The target is a DUF4440 domain-containing protein from Pseudonocardiaceae.

Target sequence: MSDVPAEVQRLHRVLATWLGADCDPAVLTEFRDSHAEDFALITTEGAVLTAEELFTALAGAGNSAPGLAIEVDEIAIVAESPEFTVVRFREVHHHDGTSTTRRTTAVLRRTPDGLRWQHVHETAI

Starting nanobody, numbered sequentially along the chain: EVQLVESGGGLVKPGGSLRLSCAASGFTFSDYNMAWFRQAPGKEREFVSAISRDGILLYARSVKGRFTISRDNAKNSLYLQMNSLRAEDTAVYYCAAQRSRDVLERILTQDYWGQGTLVTVSS

Structure prediction before any mutation:
Amino acid sequence: MSDVPAEVQRLHRVLATWLGADCDPAVLTEFRDSHAEDFALITTEGAVLTAEELFTALAGAGNSAPGLAIEVDEIAIVAESPEFTVVRFREVHHHDGTSTTRRTTAVLRRTPDGLRWQHVHETAI
Amino acid sequence: EVQLVESGGGLVKPGGSLRLSCAASGFTFSDYNMAWFRQAPGKEREFVSAISRDGILLYARSVKGRFTISRDNAKNSLYLQMNSLRAEDTAVYYCAAQRSRDVLERILTQDYWGQGTLVTVSS
Repeated sequence: MSDVPAEVQRLHRVLATWLGADCDPAVLTEFRDSHAEDFALITTEGAVLTAEELFTALAGAGNSAPGLAIEVDEIAIVAESPEFTVVRFREVHHHDGTSTTRRTTAVLRRTPDGLRWQHVHETAI
Repeated sequence: EVQLVESGGGLVKPGGSLRLSCAASGFTFSDYNMAWFRQAPGKEREFVSAISRDGILLYARSVKGRFTISRDNAKNSLYLQMNSLRAEDTAVYYCAAQRSRDVLERILTQDYWGQGTLVTVSS
């Protein structure tokens, strides 16, 4: 029924591949194209990043963290309408023997061309 | 009061080398992850390299193999050895510090910034 849990998993695999492996530049393009033009991110530190700021930072950071892995679980649909889904999930980021955890709420917009990430708010746990 | 003061910038020909330094004060240096960022004219500030408090190294793809980050906790100093410099390395270079254990946060946000030092690579 819902394609949102699969999209959450897919996007985080794409991000981990970009940051954690030597990969085709198209991986970053795939990540960027998954987002609405007006996308914004609130980081675990509370910073607000525009789409442009986020993608510029990521473009310079390809394979900067070799072996980075991101696990996603506890995916729950918080609210849903024909145009939007609000989803909540947990992320565990692993790199060089260190793990960090966040709980994330996201707004995905349903468009004729598929799901687009409109907003992400992360809280460190 | 926290201060990060960069030095070592200048004009260099393509293929040359420079060594940047950042003197830190006002915090316990050994508790902080340190990083270098740069900003070319007309562009957003971008990640260059980071070294965690535990010595874990991160490098942007564009500088890996050419730049070496290091730190000296006894001198409260961060360094960036830049070799094989190219015209596209021209930028103001900023020292930055933060305490996050999260790799992504080290790339995306910083607690403290220096004022920057200009590196110009030109024939």

Every statement about binding rests on a prediction of the interface, with structures and outcomes alike computed rather than measured.

## Trial 1: R101F/L108F

The starting nanobody, the first template, receives R101F/L108F in CDR3, where R101 rests on target T98 and L108 on target L49 and L54. The pair is predicted to diminish binding greatly and is discarded. The binder can no longer be placed reliably. The rigid aromatic rings may fit poorly, but neither can be blamed individually.

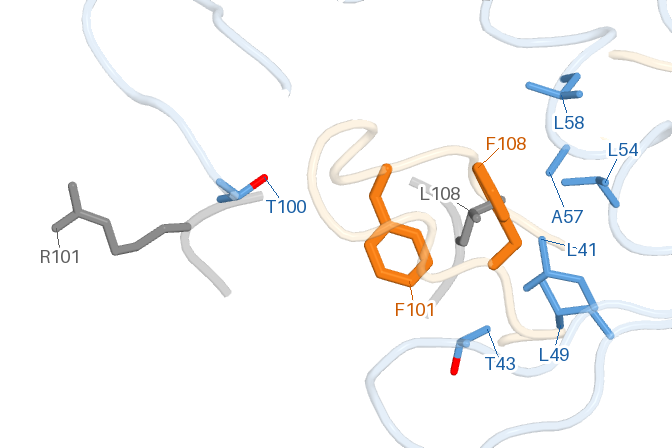
R101F/L108F near target L49, L54 and T100, with old side chains in gray, new ones in orange and target residues in blue. Here and below, any dashes link polar atoms that lie close in one sampled model; the text goes by what most predictions agree on, which may be fewer bonds.

## Trial 2: I56R/D102E

I56R/D102E alters CDR2 residue I56, which touches target D96, and CDR3 residue D102, which forms a hydrogen bond to target T100 and a salt bridge to target R102. A large boost in binding is predicted, and this design becomes the template.

R56 forms a salt bridge with target D96, hydrogen bonds to its backbone and reaches target T98. E102 keeps the aspartate's polar contacts and also lies against target R102. Elsewhere, binder L104, I107 and T109 gain contacts, while binder R61 leaves target W18. Either the new charge pair or the longer acid could account for the gain.

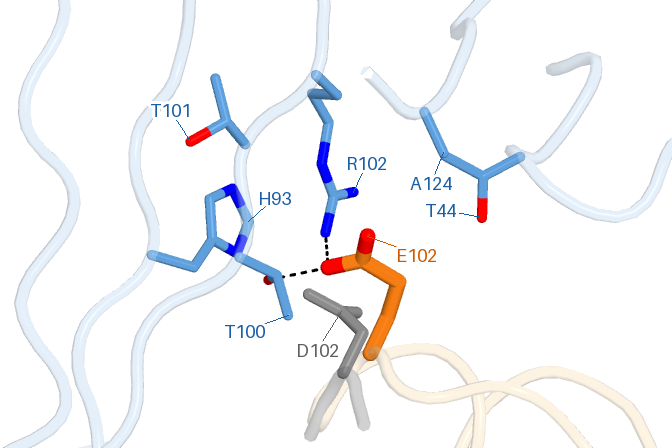
D102E beside target T44, T100 and R102.

## Trial 3: I107V

I107V shortens a CDR3 side chain that sits on target A57 and A61. It is predicted to diminish binding, so I107 stays. Valine still meets A61 but loses A57, which suggests that isoleucine's extra carbon helps cover this small nonpolar patch.

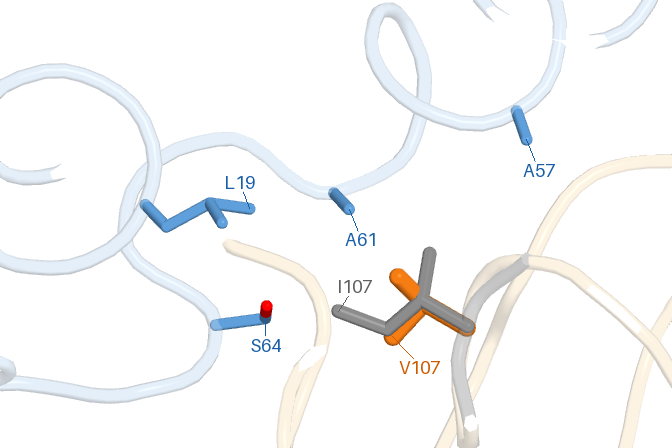
I107V beside target A57 and A61.

## Trial 4: E102I

E102I removes the binder carboxylate that engages target T100 and R102. Predicted binding diminishes sharply, and the template is unchanged. No dependable model of the complex emerges. The likely cause is that isoleucine's side chain can supply neither the hydrogen bond nor the salt bridge.

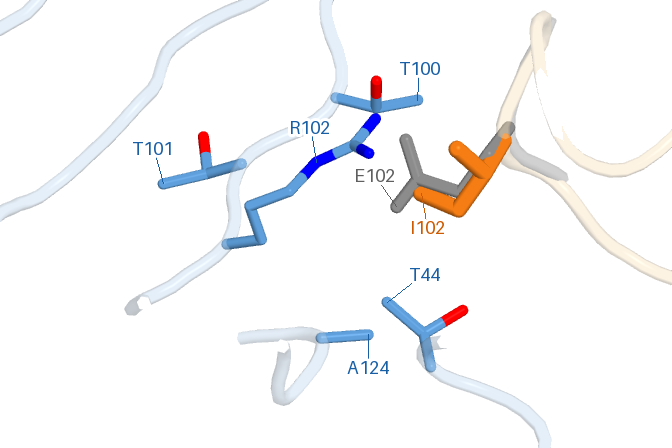
E102I near target T100 and R102.

## Trial 5: L108F/T109K

L108F/T109K changes two CDR3 neighbours that both touch target L49, with L108 also meeting target L54. Together they are predicted to diminish binding greatly, and neither is kept.

F108 extends its contacts to target A57 and L58, and K109 adds target A47. Binder E105 settles against target T44, while binder V103 loses target H95. The bulky ring or the new charge may shift the loop unfavorably, though the contacts do not distinguish these possibilities.

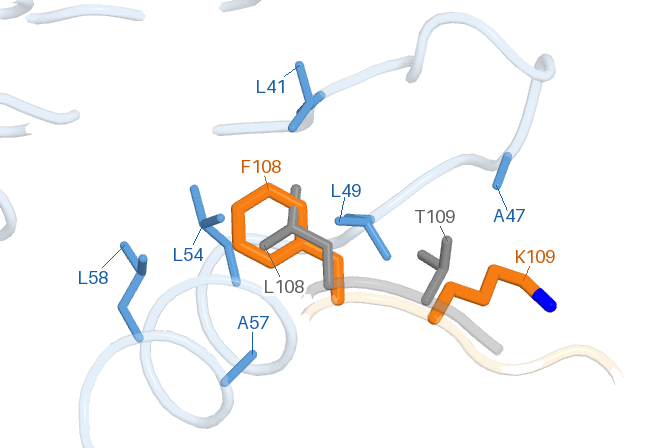
L108F/T109K among target A47, L49, L54, A57 and L58.

## Trial 6: Y59G/R106W

In Y59G/R106W, the outgoing CDR2 tyrosine only grazes target N63 and S64, and the CDR3 arginine has no consistent partner on the target. The combination is predicted to boost binding and becomes the template.

G59 makes a main-chain hydrogen bond with the backbone of target S64, whereas W106 finds no lasting contact. Binder E105 gains packing against target T44, and binder R56 loses its salt bridge and hydrogen bond to target D96. Glycine may let the backbones approach, or tryptophan may act indirectly on CDR3.

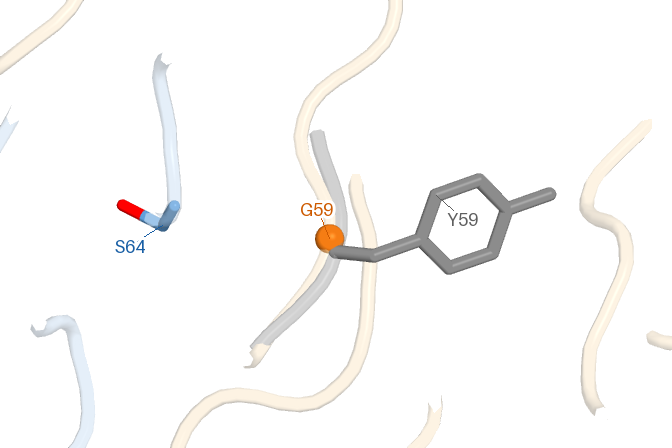
Y59G beside target S64.

## Trial 7: S100A

S100A strips the hydroxyl from a CDR3 serine lying against target E45. The modelled effect is to diminish binding, so serine is retained. Alanine still touches E45, and binder E105 even gains a hydrogen bond to that residue's backbone. These contacts do not explain the loss.

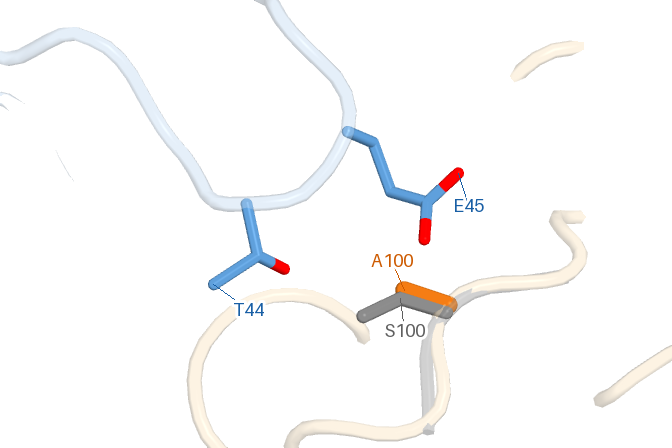
S100A near target T44 and E45.

## Trial 8: L104V

L104V trims the CDR3 leucine that contacts target L19. This replacement is predicted to boost binding and joins the template. V104 touches the same residue, so the contacts offer no clear reason. A smaller, beta-branched side chain may fit this largely hydrophobic site with less strain.

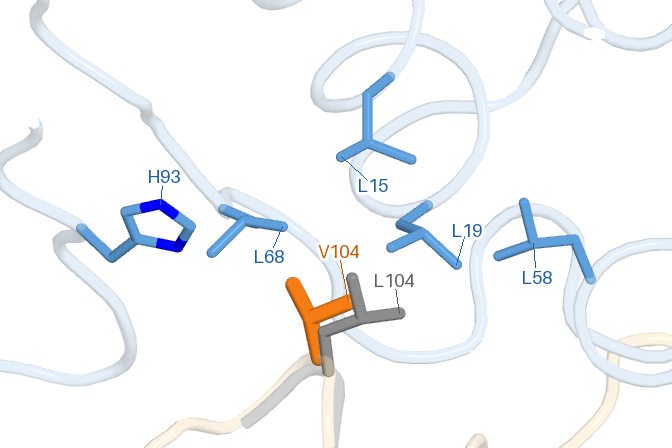
L104V among target L15, L19, L58, L68 and H93.

## Trial 9: R56I

R56I restores the starting residue in place of an arginine that now leans on target D96 and T98. Predicted binding is essentially unchanged, and the template keeps R56.

Isoleucine touches only D96, and binder L108 loses target L49. Arginine thus appears dispensable here, which points to D102E as the source of the gain in trial 2. The inference is tentative, because R56 has a salt bridge in that trial that this template lacks.

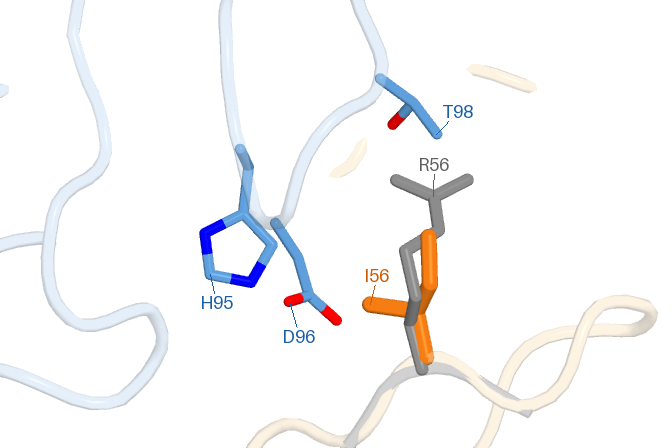
R56I near target H95, D96 and T98.

## Trial 10: L57I

L57I moves the branch point of a CDR2 side chain that merely brushes target S64 and H95. The prediction shows no appreciable change in binding, and L57 remains. Isoleucine makes no persistent contact, as fits a position that probably contributes little to the interface.

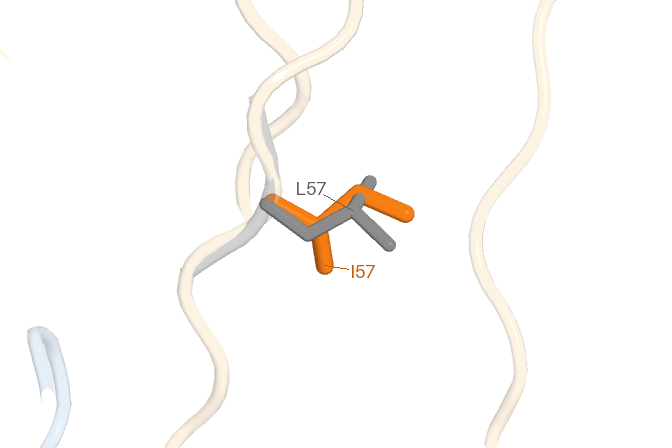
L57I, with no target residue near enough to be drawn.

## Trial 11: L58H

L58H puts a polar ring in place of the CDR2 leucine that covers target S64 and A65. It is predicted to diminish binding severely and is dropped.

Histidine hydrogen bonds to the backbone of S64 but gives up the leucine's packing. Binder K64 also loses its hydrogen bond to the backbone of target N63, and binder E102 parts from target T44. The new polar contact seems a poor substitute for a nonpolar fit against this target loop.

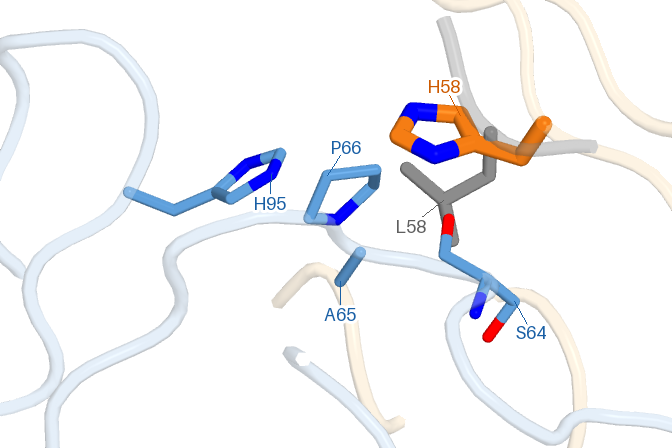
L58H beside target S64, A65, P66 and H95.

## Trial 12: S100H/I107S

S100H/I107S enlarges the binder residue on target E45 and shrinks the one on target A61. Binding is expected to diminish greatly, so the template stands.

H100 still meets E45, but S107 scarcely reaches target A57 and A61. Binder V104 gains target H93, while binder K64 and T109 lose their contacts with target N63 and A47, respectively. Lost nonpolar bulk at 107 would agree with trial 3, although the histidine may share responsibility.

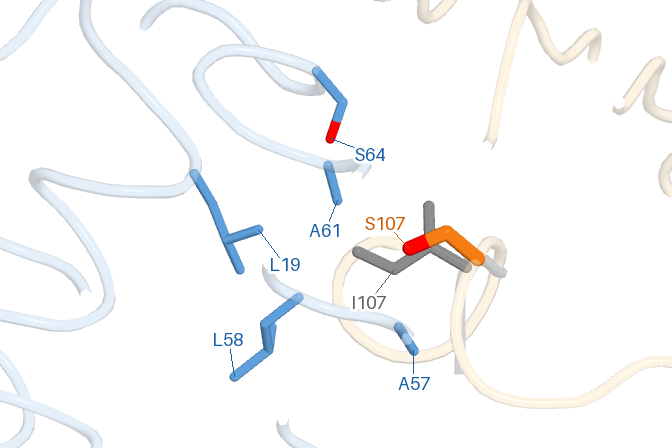
I107S near target L19, A57 and A61.

## Trial 13: R99N/E102L

R99N/E102L replaces a CDR3 arginine in marginal contact with target E45, along with the glutamate that touches target T44 and bonds to target T100 and R102. The two are predicted to diminish binding strongly and are not carried forward.

N99 remains peripheral. L102 lies against the same residues as the glutamate, without the hydrogen bond or salt bridge. Taken with E102I, this suggests that packing cannot stand in for the carboxylate, though R99N is not tested alone.

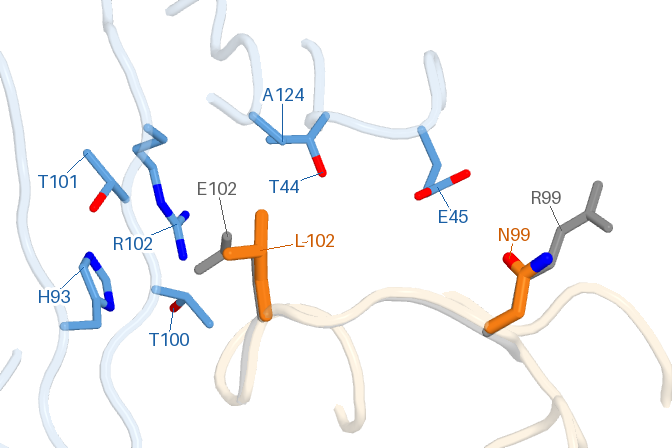
R99N/E102L near target T44, E45, T100 and R102.

## Trial 14: E102D/E105Y

E102D/E105Y shortens the acid facing target T44, T100 and R102 and also replaces binder E105, which rests on target T43 and hydrogen bonds to T44 near the like charge of target E122. Predicted binding diminishes, and both glutamates stay.

Y105 keeps the packing and the bond to the T44 backbone, and trades the bond to that residue's side chain for one to E122. D102 retains its salt bridge but loses T44 and T100, and binder K64, S100 and T109 also shed contacts. These losses may outweigh any relief of charge repulsion, but the two replacements cannot be separated.

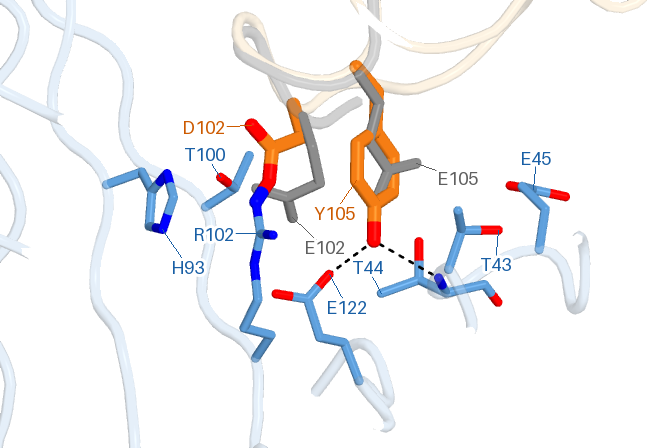
E102D/E105Y among target T43, T44, T100, R102 and E122.

## Trial 15: G59Y

G59Y returns tyrosine to the binder position whose backbone bonds to that of target S64. Modelled binding holds about level, and the template retains G59.

The tyrosine loses that bond and only skims target N63 and S64, so the bond appears to matter little. The gain in trial 6 may therefore come from R106W, by a route the contacts do not reveal.

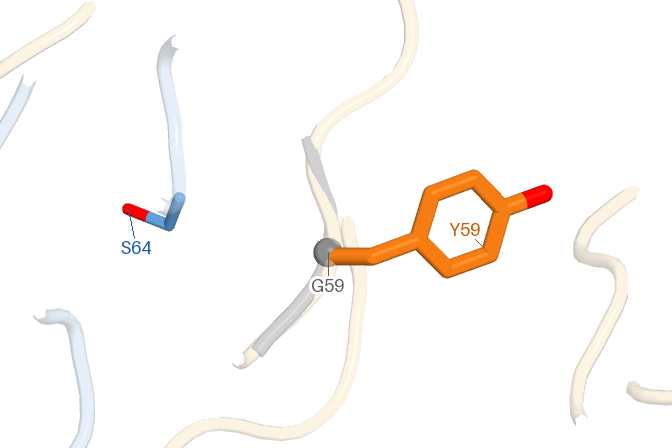
G59Y beside target S64.

## Trial 16: L108I

L108I exchanges the CDR3 leucine on target L49 and L54 for its isomer. It is predicted to leave binding much as it is, and L108 stays.

I108 adds target A57 and L58, while binder T109 loses target L49. Phenylalanine reaches the same residues in trial 5 with a very different outcome, so shape, or the lysine accompanying it there, probably matters more than breadth of contact.

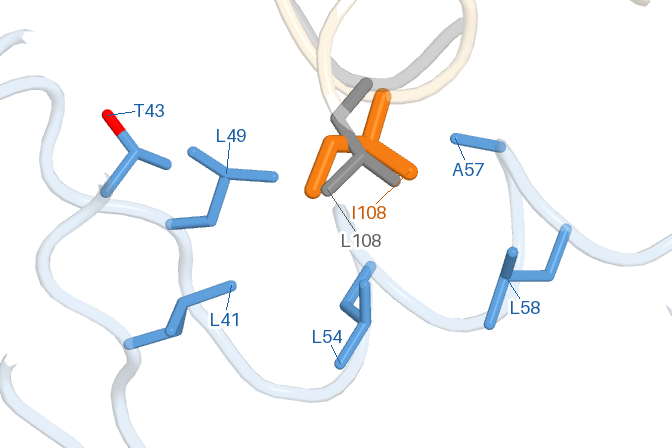
L108I among target L49, L54, A57 and L58.

## The resulting design

The best design carries I56R/Y59G/D102E/L104V/R106W and is predicted to bind far better than the starting nanobody, with a confidently modelled interface.

Final sequence: EVQLVESGGGLVKPGGSLRLSCAASGFTFSDYNMAWFRQAPGKEREFVSAISRDGRLLGARSVKGRFTISRDNAKNSLYLQMNSLRAEDTAVYYCAAQRSREVVEWILTQDYWGQGTLVTVSS

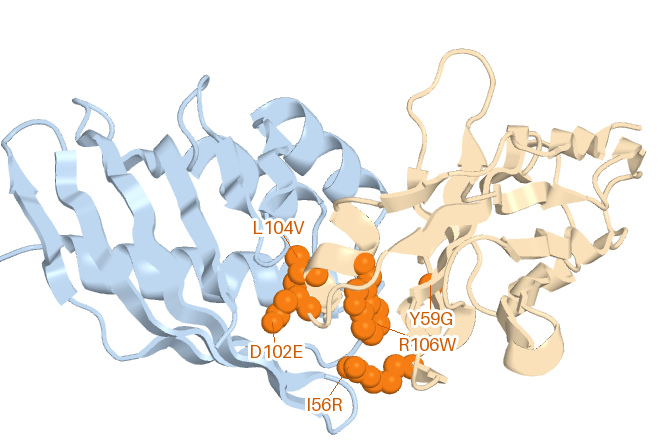
The whole final complex, with the target in pale blue, the binder in pale orange and the side chains that differ from the start as orange spheres.

The predictions favor an interface carried mainly by CDR3. Their clearest preference is for an acid at binder position 102, probably glutamate, to engage target T100 and R102. Aliphatic side chains suit the nonpolar surfaces: valine at 104 against target L19, isoleucine at 107 against target A61, and leucine or isoleucine at 108 against target L49 and L54. Serine is preferred to alanine at 100, and binder E105 supplies hydrogen bonds to target T44. In CDR2, leucine is favored at 58 against target S64 and A65, whereas positions 56, 57 and 59 tolerate the alternatives tried. Tryptophan at 106 may help indirectly.

The predictions argue against a nonpolar residue at binder position 102, histidine at 58 and a smaller side chain at 107. Phenylalanine at 108 is also suspect, although it appears only alongside other replacements.